# Covering a hydrophobic helical face on integration host factor alpha

The chemical problem at this site is to cover a stretch of leucine, isoleucine, valine and phenylalanine side chains while accommodating the threonines and charged residues around it. The target is subunit alpha of integration host factor, a bacterial DNA-bending protein. All structures and binding effects here come from computation rather than experiment.

Target sequence: MTKAEIIEGIYEKVGFSKKESAEIVELVFDTVKETLERGEKIKISGFGNFIVREKKARLGRNPQTGEEIEISARRVLTFRPSQVLKAALNAGLEAAGDVAARADD

Starting binder, an 86-residue miniprotein: SDDEIQQKIVDRLARLFSILVSPIFKKLAKMPGMTKKKLKIVMRIVMEFLAESLTKKGKSLGLSEKHIEELEDKFENMMEAFDKLQ

In silico complex, binder last:
Amino acid sequence: MTKAEIIEGIYEKVGFSKKESAEIVELVFDTVKETLERGEKIKISGFGNFIVREKKARLGRNPQTGEEIEISARRVLTFRPSQVLKAALNAGLEAAGDVAARADD
Amino acid sequence: SDDEIQQKIVDRLARLFSILVSPIFKKLAKMPGMTKKKLKIVMRIVMEFLAESLTKKGKSLGLSEKHIEELEDKFENMMEAFDKLQ
Repeated sequence: MTKAEIIEGIYEKVGFSKKESAEIVELVFDTVKETLERGEKIKISGFGNFIVREKKARLGRNPQTGEEIEISARRVLTFRPSQVLKAALNAGLEAAGDVAARADD
Repeated sequence: SDDEIQQKIVDRLARLFSILVSPIFKKLAKMPGMTKKKLKIVMRIVMEFLAESLTKKGKSLGLSEKHIEELEDKFENMMEAFDKLQ
């Protein structure tokens, strides 16, 4: 489900305007960012964190007409798993192959 | 070992859902024009988005089908519990 789909769902199902629906979604993403930055980013550093990325306004092209259009500034939510969690999962898979060679107790 | 790692992933994803829902609810509840009925619908949409996003992340981290089902059950239970508290 994309950001645009969430905005559309709020607009259609709740009855806020398109602008109000976008403001609601922005508040949700800002709250996710704030919560993760406040302390859970450190607490779950061995697990992962949500990262909000800002996409700057830029020029693009309408692919059907070739006209230049402005793609407005926007925010994109991204979840990034930690390297520690990925390594732990991979180590578990590797340990299955190394069982006979392990001498530590 | 591998089951323990997958269970840790499930537990952390489930906890992350819970940690995010509460502050989102509190901030949305203060929004102008946000009635109790509207908030309930908005929060359902938001919680479904979070559950979907975290389930997709669990799949990308290599959770088995069994652990994905467990994770989805946890999210469904938490969403139902939230709806009843309204």

Binder helix 1 lies along the target's Ile24 to Leu36, a loop reaches toward target Phe16, and helix 2 runs from target Val14 to Met1. Each variant is compared with the parent sequence, meaning the best design so far.

## The periphery and the start of helix 2

L61E is predicted to be harmless. Leu61, on binder helix 2, only grazes the target's Lys86, and the glutamate finds no lasting partner. The binder's placement shifts, as it does in most variants, but there is little contact to lose here. The parent sequence stays.

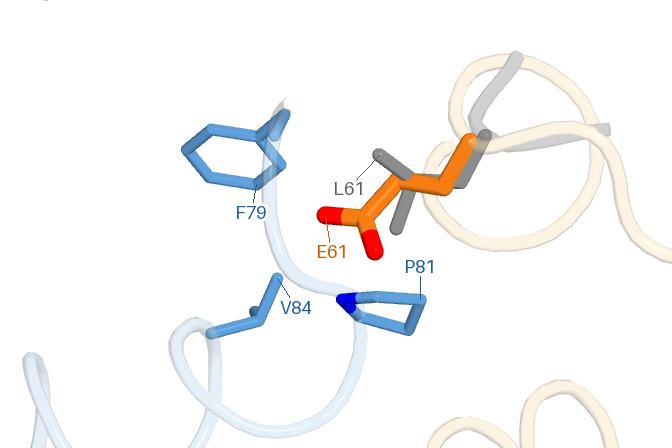
L61E near target Phe79, Pro81 and Val84, with the old side chain gray, the new one orange and target residues blue. Dashes in these pictures mark polar contacts in a single prediction; the text goes by what most predictions agree on, which may be fewer bonds.

R15F is predicted to leave binding about the same and is not kept. Neither arginine nor phenylalanine at this helix 1 position holds on to the target, so the added hydrophobic surface apparently goes unused.

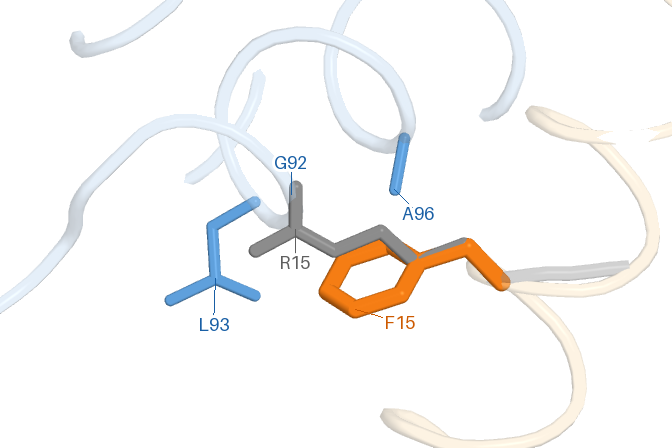
R15F with target Gly92, Leu93 and Ala96.

Together, K38R and S60K are predicted to improve binding. Near the start of binder helix 2, Lys38 rests against target Val14 and Phe16. Arginine keeps both contacts and adds a hydrogen bond to the backbone of target Gly15, a job that suits its long reach and several donors. Position 60 makes no stable contact before or after. Arg38 is therefore the likelier cause, though it is not tested alone. Both mutations enter the parent sequence.

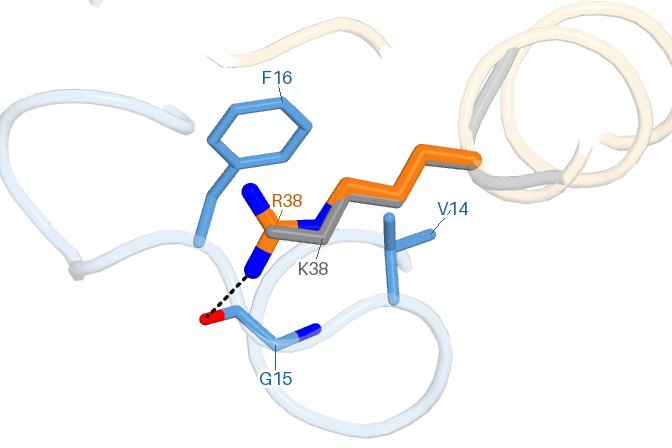
K38R with target Val14, Gly15 and Phe16.

With I5T, predicted binding hardly changes. Neither residue at this early helix 1 position engages the target consistently, and the isoleucine stays.

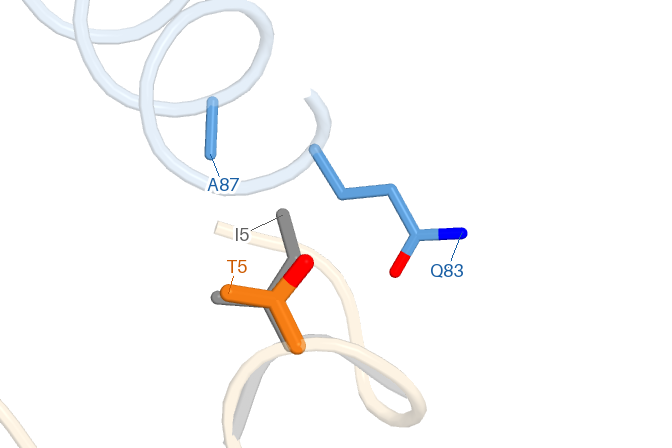
I5T with target Gln83 and Ala87.

## The middle of helix 2 and the flanks of helix 1

Combining I5Q with V46G is predicted to impair binding severely, and no reliable complex emerges. Binder Ile5 has no regular partner, whereas Val46 in helix 2 sits against target Val28. Glycine removes that side chain and tends to destabilize helices, which makes V46G the natural suspect, although I5Q may contribute. Both are dropped.

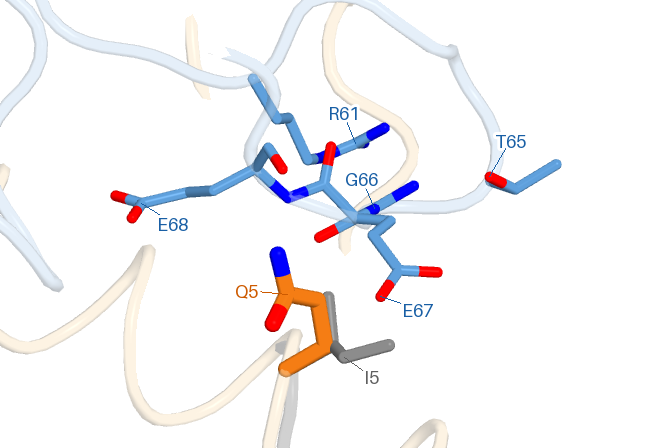
I5Q, overlaid on the parent's pose, with target Arg61 and Thr65 to Glu68.

I45Y is predicted to be very harmful. Binder Ile45 nestles against target Ile10, while tyrosine lies against Gly9 and Lys13 instead. The binder moves, its Leu28 picking up target Ile24 and Leu27 and its Glu52 losing its packing against Met1. The larger ring probably cannot fit where the compact aliphatic side chain does, and the parent sequence keeps isoleucine.

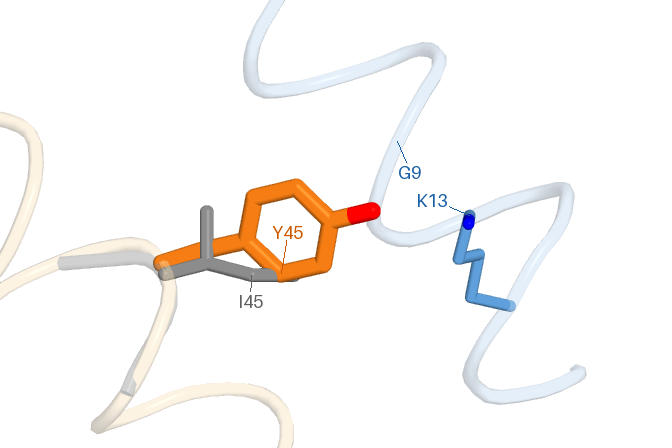
I45Y with target Gly9 and Lys13.

The pair K27R and F49R is predicted to impair binding and is set aside. In binder helix 1, Arg27 preserves lysine's contacts with target Leu27 and Thr31 and its salt bridge to Glu34. It adds a hydrogen bond to Thr31 but approaches the target's positively charged Arg38.

In binder helix 2, Arg49 still reaches target Met1 and Ile6 and forms a salt bridge with Glu5, but gives up phenylalanine's contact with Phe29. Binder Glu52 also loses Met1, while Ile45 gains Lys13. The new polar bonds seem not to repay the lost packing and possible repulsion, though the two mutations' effects cannot be separated.

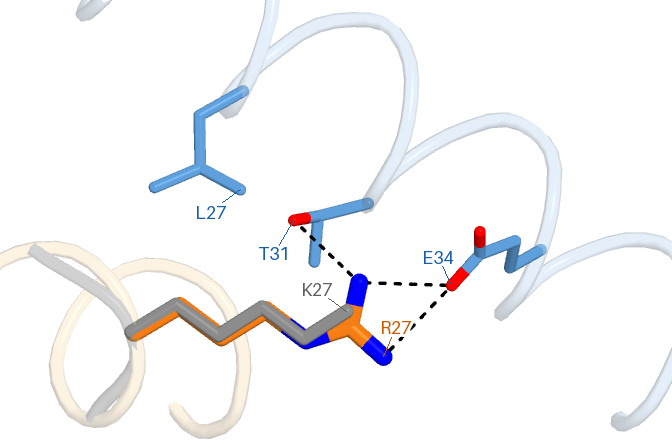
K27R with target Leu27, Thr31 and Glu34.

A large loss of binding is predicted for I9D with L50W, which gives no trustworthy pose and goes no further. Ile9 in binder helix 1 has no persistent target contact, and Leu50 in helix 2 just brushes target Val32. Tryptophan might crowd the interface, or aspartate might unsettle the binder's own helix; the contacts do not tell us which.

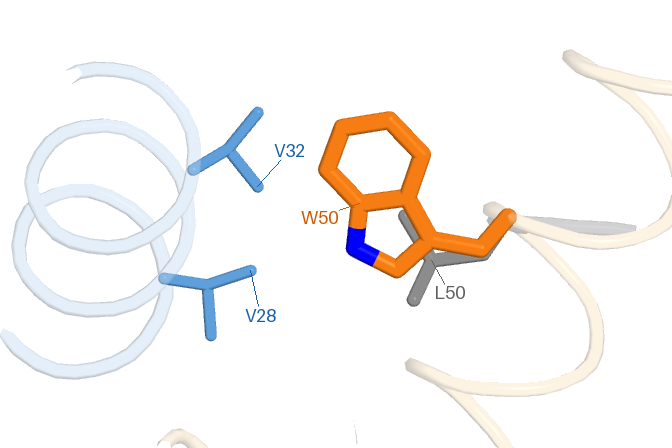
L50W, overlaid on the parent's pose, with target Val28 and Val32.

## Along helix 1 and the far end of helix 2

R12H is predicted to be neutral. Both side chains at this helix 1 position lack a steady partner on the target, and the parent sequence is unchanged.

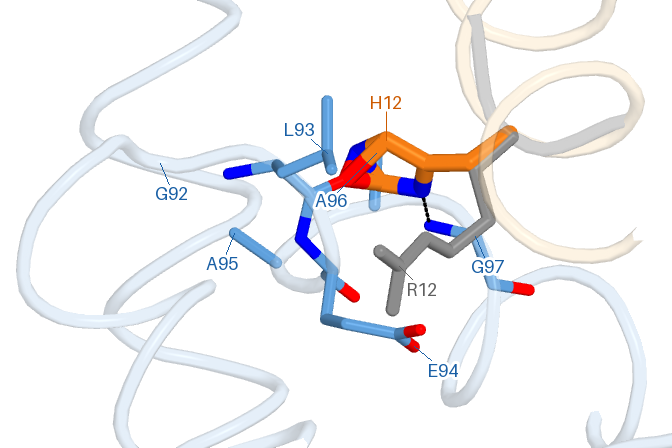
R12H with the target stretch from Gly92 to Gly97.

I5K is predicted to impair binding, so it is discarded. Neither the binder's isoleucine nor the lysine makes a lasting target contact, which leaves the loss unexplained. Since threonine is tolerated here, it is not simply a need for a hydrophobic residue.

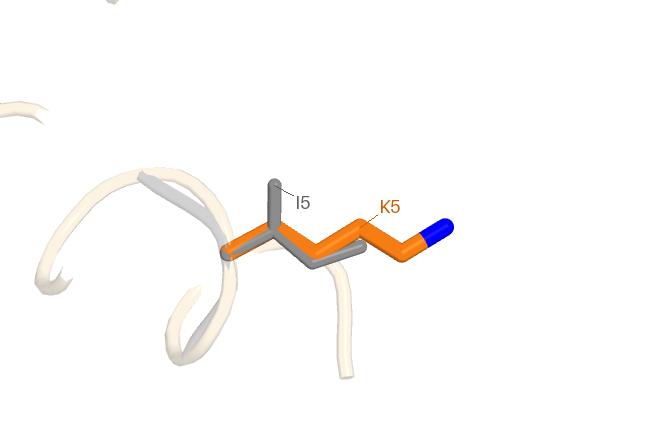
I5K, with no target residue near enough to draw.

The variant carrying R12Q and K27L is predicted to be harmful. Binder Gln12 gains a contact with target Phe47 that arginine lacks, and binder Leu16 picks up Leu36. The binder's new Leu27 still lies against target Leu27 and Thr31, but cannot replace lysine's salt bridge to Glu34. That missing charge pair is a plausible cause, although the glutamine's effect is not isolated. Neither mutation is retained.

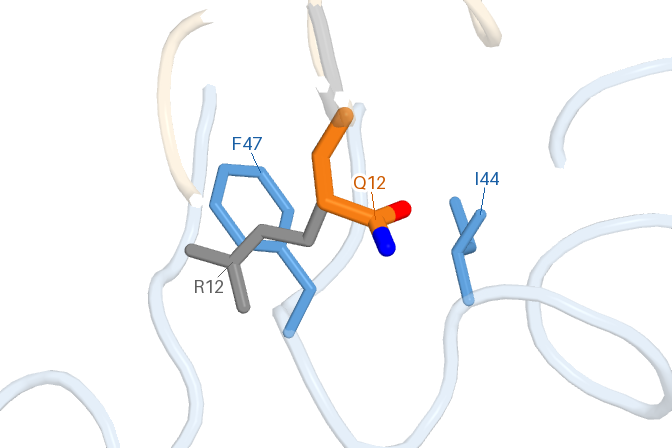
R12Q with target Ile44 and Phe47.

On its own, F49I is predicted to impair binding drastically, leaving no dependable model of the complex. Binder Phe49 spans target Met1, Ile6 and Phe29. Isoleucine is also hydrophobic, but it is shorter and branches near the backbone, so it probably cannot fill the same space. This fits the earlier arginine variant, which also loses the ring. Phenylalanine stays.

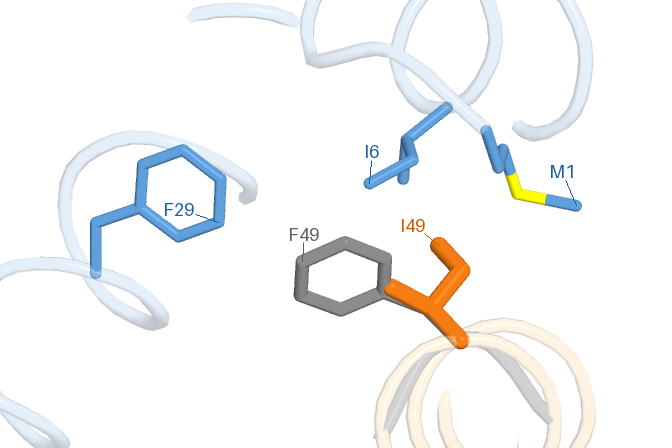
F49I, overlaid on the parent's pose, with target Met1, Ile6 and Phe29.

For K60T, the prediction is no real change, and the lysine remains. Neither residue at this helix 2 position settles against the target. That supports, without proving, the idea that binder Arg38 accounts for the earlier double mutation's gain.

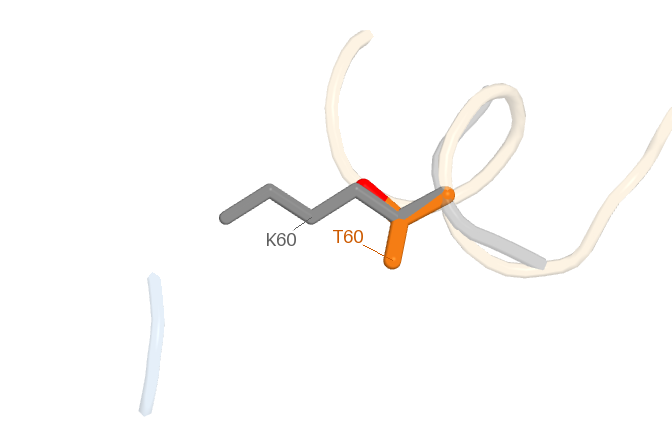
K60T, with no target residue near enough to draw.

## The loops and the rim of the site

M31F is predicted to improve binding. Met31, in the loop between binder helices 1 and 2, touches target Ile24 and Leu27. Phenylalanine keeps Ile24 and exchanges Leu27 for Phe16, Glu20 and Glu23. Its broad, rigid ring can plausibly cover both the hydrophobic residues and the glutamates' methylene groups. Although binder Lys27 slips off target Thr31, this variant becomes the parent sequence.

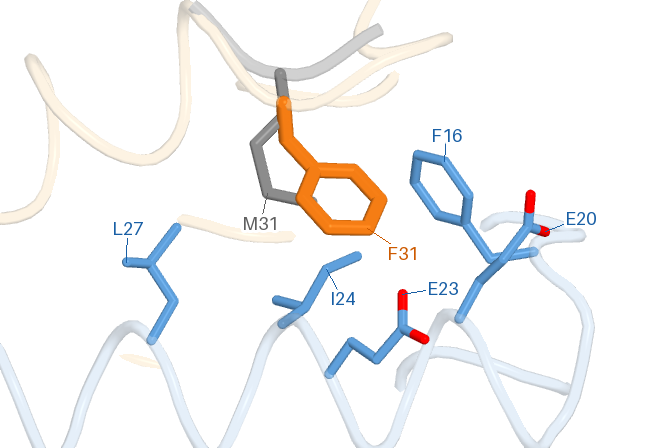
M31F with target Phe16, Glu20, Glu23, Ile24 and Leu27.

F82Y plus L85M is predicted to be harmless. Position 82 in binder helix 3 has no steady target contact with either ring. In the tail, methionine loses the contact that Leu85 makes with target Ile69, apparently at little cost. The pair is not carried forward.

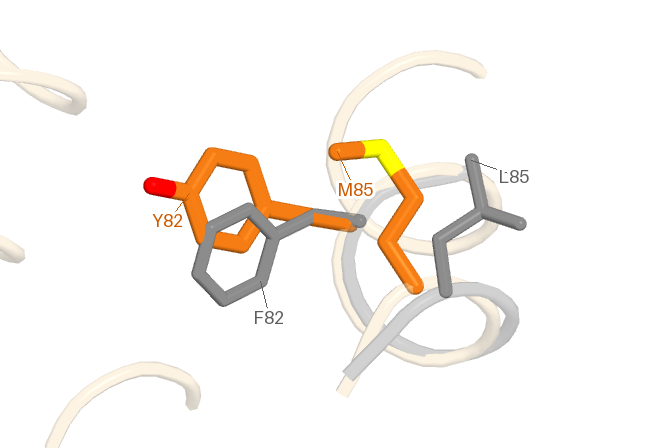
F82Y and L85M, with no target residue near enough to draw.

P23N is predicted to be helpful. In binder helix 1, Pro23 leans on target Thr31, whereas asparagine hydrogen bonds to Thr35. An amide suits a threonine hydroxyl, and removing proline may also relax the helix. As the binder shifts, its Leu16 gains target Leu36. Binder Lys57 loses its packing and salt bridge with target Asp98, while binder Lys56 moves away from the like-charged target Arg102. Any of these changes may contribute, and the mutation is kept.

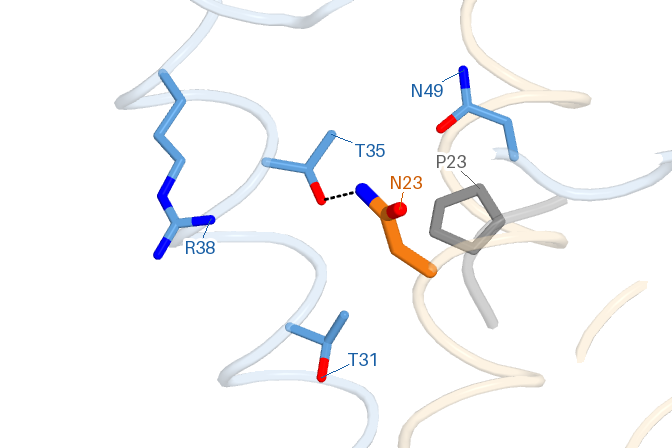
P23N with target Thr31, Thr35, Arg38 and Asn49.

The best design overall carries P23N, M31F, K38R and S60K. It has a confidently modelled interface and is predicted to bind much better than the starting binder.

Final sequence: SDDEIQQKIVDRLARLFSILVSNIFKKLAKFPGMTKKRLKIVMRIVMEFLAESLTKKGKKLGLSEKHIEELEDKFENMMEAFDKLQ

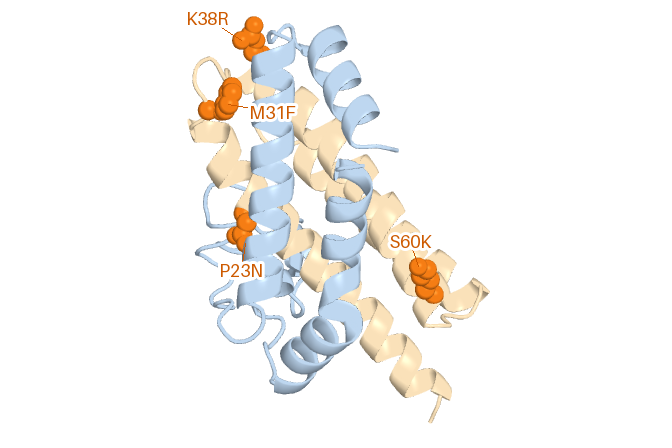
The final complex, with the target pale blue, the binder pale orange and the side chains that differ from the start as orange spheres.

## What the target wants

The predictions favor a hydrophobic core of well-matched shapes. The clearest cases are binder Phe49 across target Met1, Ile6 and Phe29, compact Ile45 against target Ile10, and an aromatic ring at binder position 31 beside target Phe16 and Ile24. Binder Val46 on target Val28 probably belongs with them. Binder Leu16, Leu20, Ile24, Leu28, Met34, Ile41 and Val42 complete the modelled hydrophobic face, though none is varied here.

At the rim, the predictions favor polar side chains with a nearby partner: binder Asn23 for target Thr35 and, less certainly, binder Lys27 for target Glu34. Arginine appears to suit binder position 38 beside target Val14 and Phe16, although its hydrogen bond to Gly15 is not seen in the final model.

They argue against a bulky ring at binder position 45, losing the ring at 49, and lysine at 5. Glycine at 46, tryptophan at 50 and aspartate at 9 are also suspect, but only from paired mutations. Substitutions at peripheral binder positions such as 15, 60, 61, 82 and 85 make little predicted difference.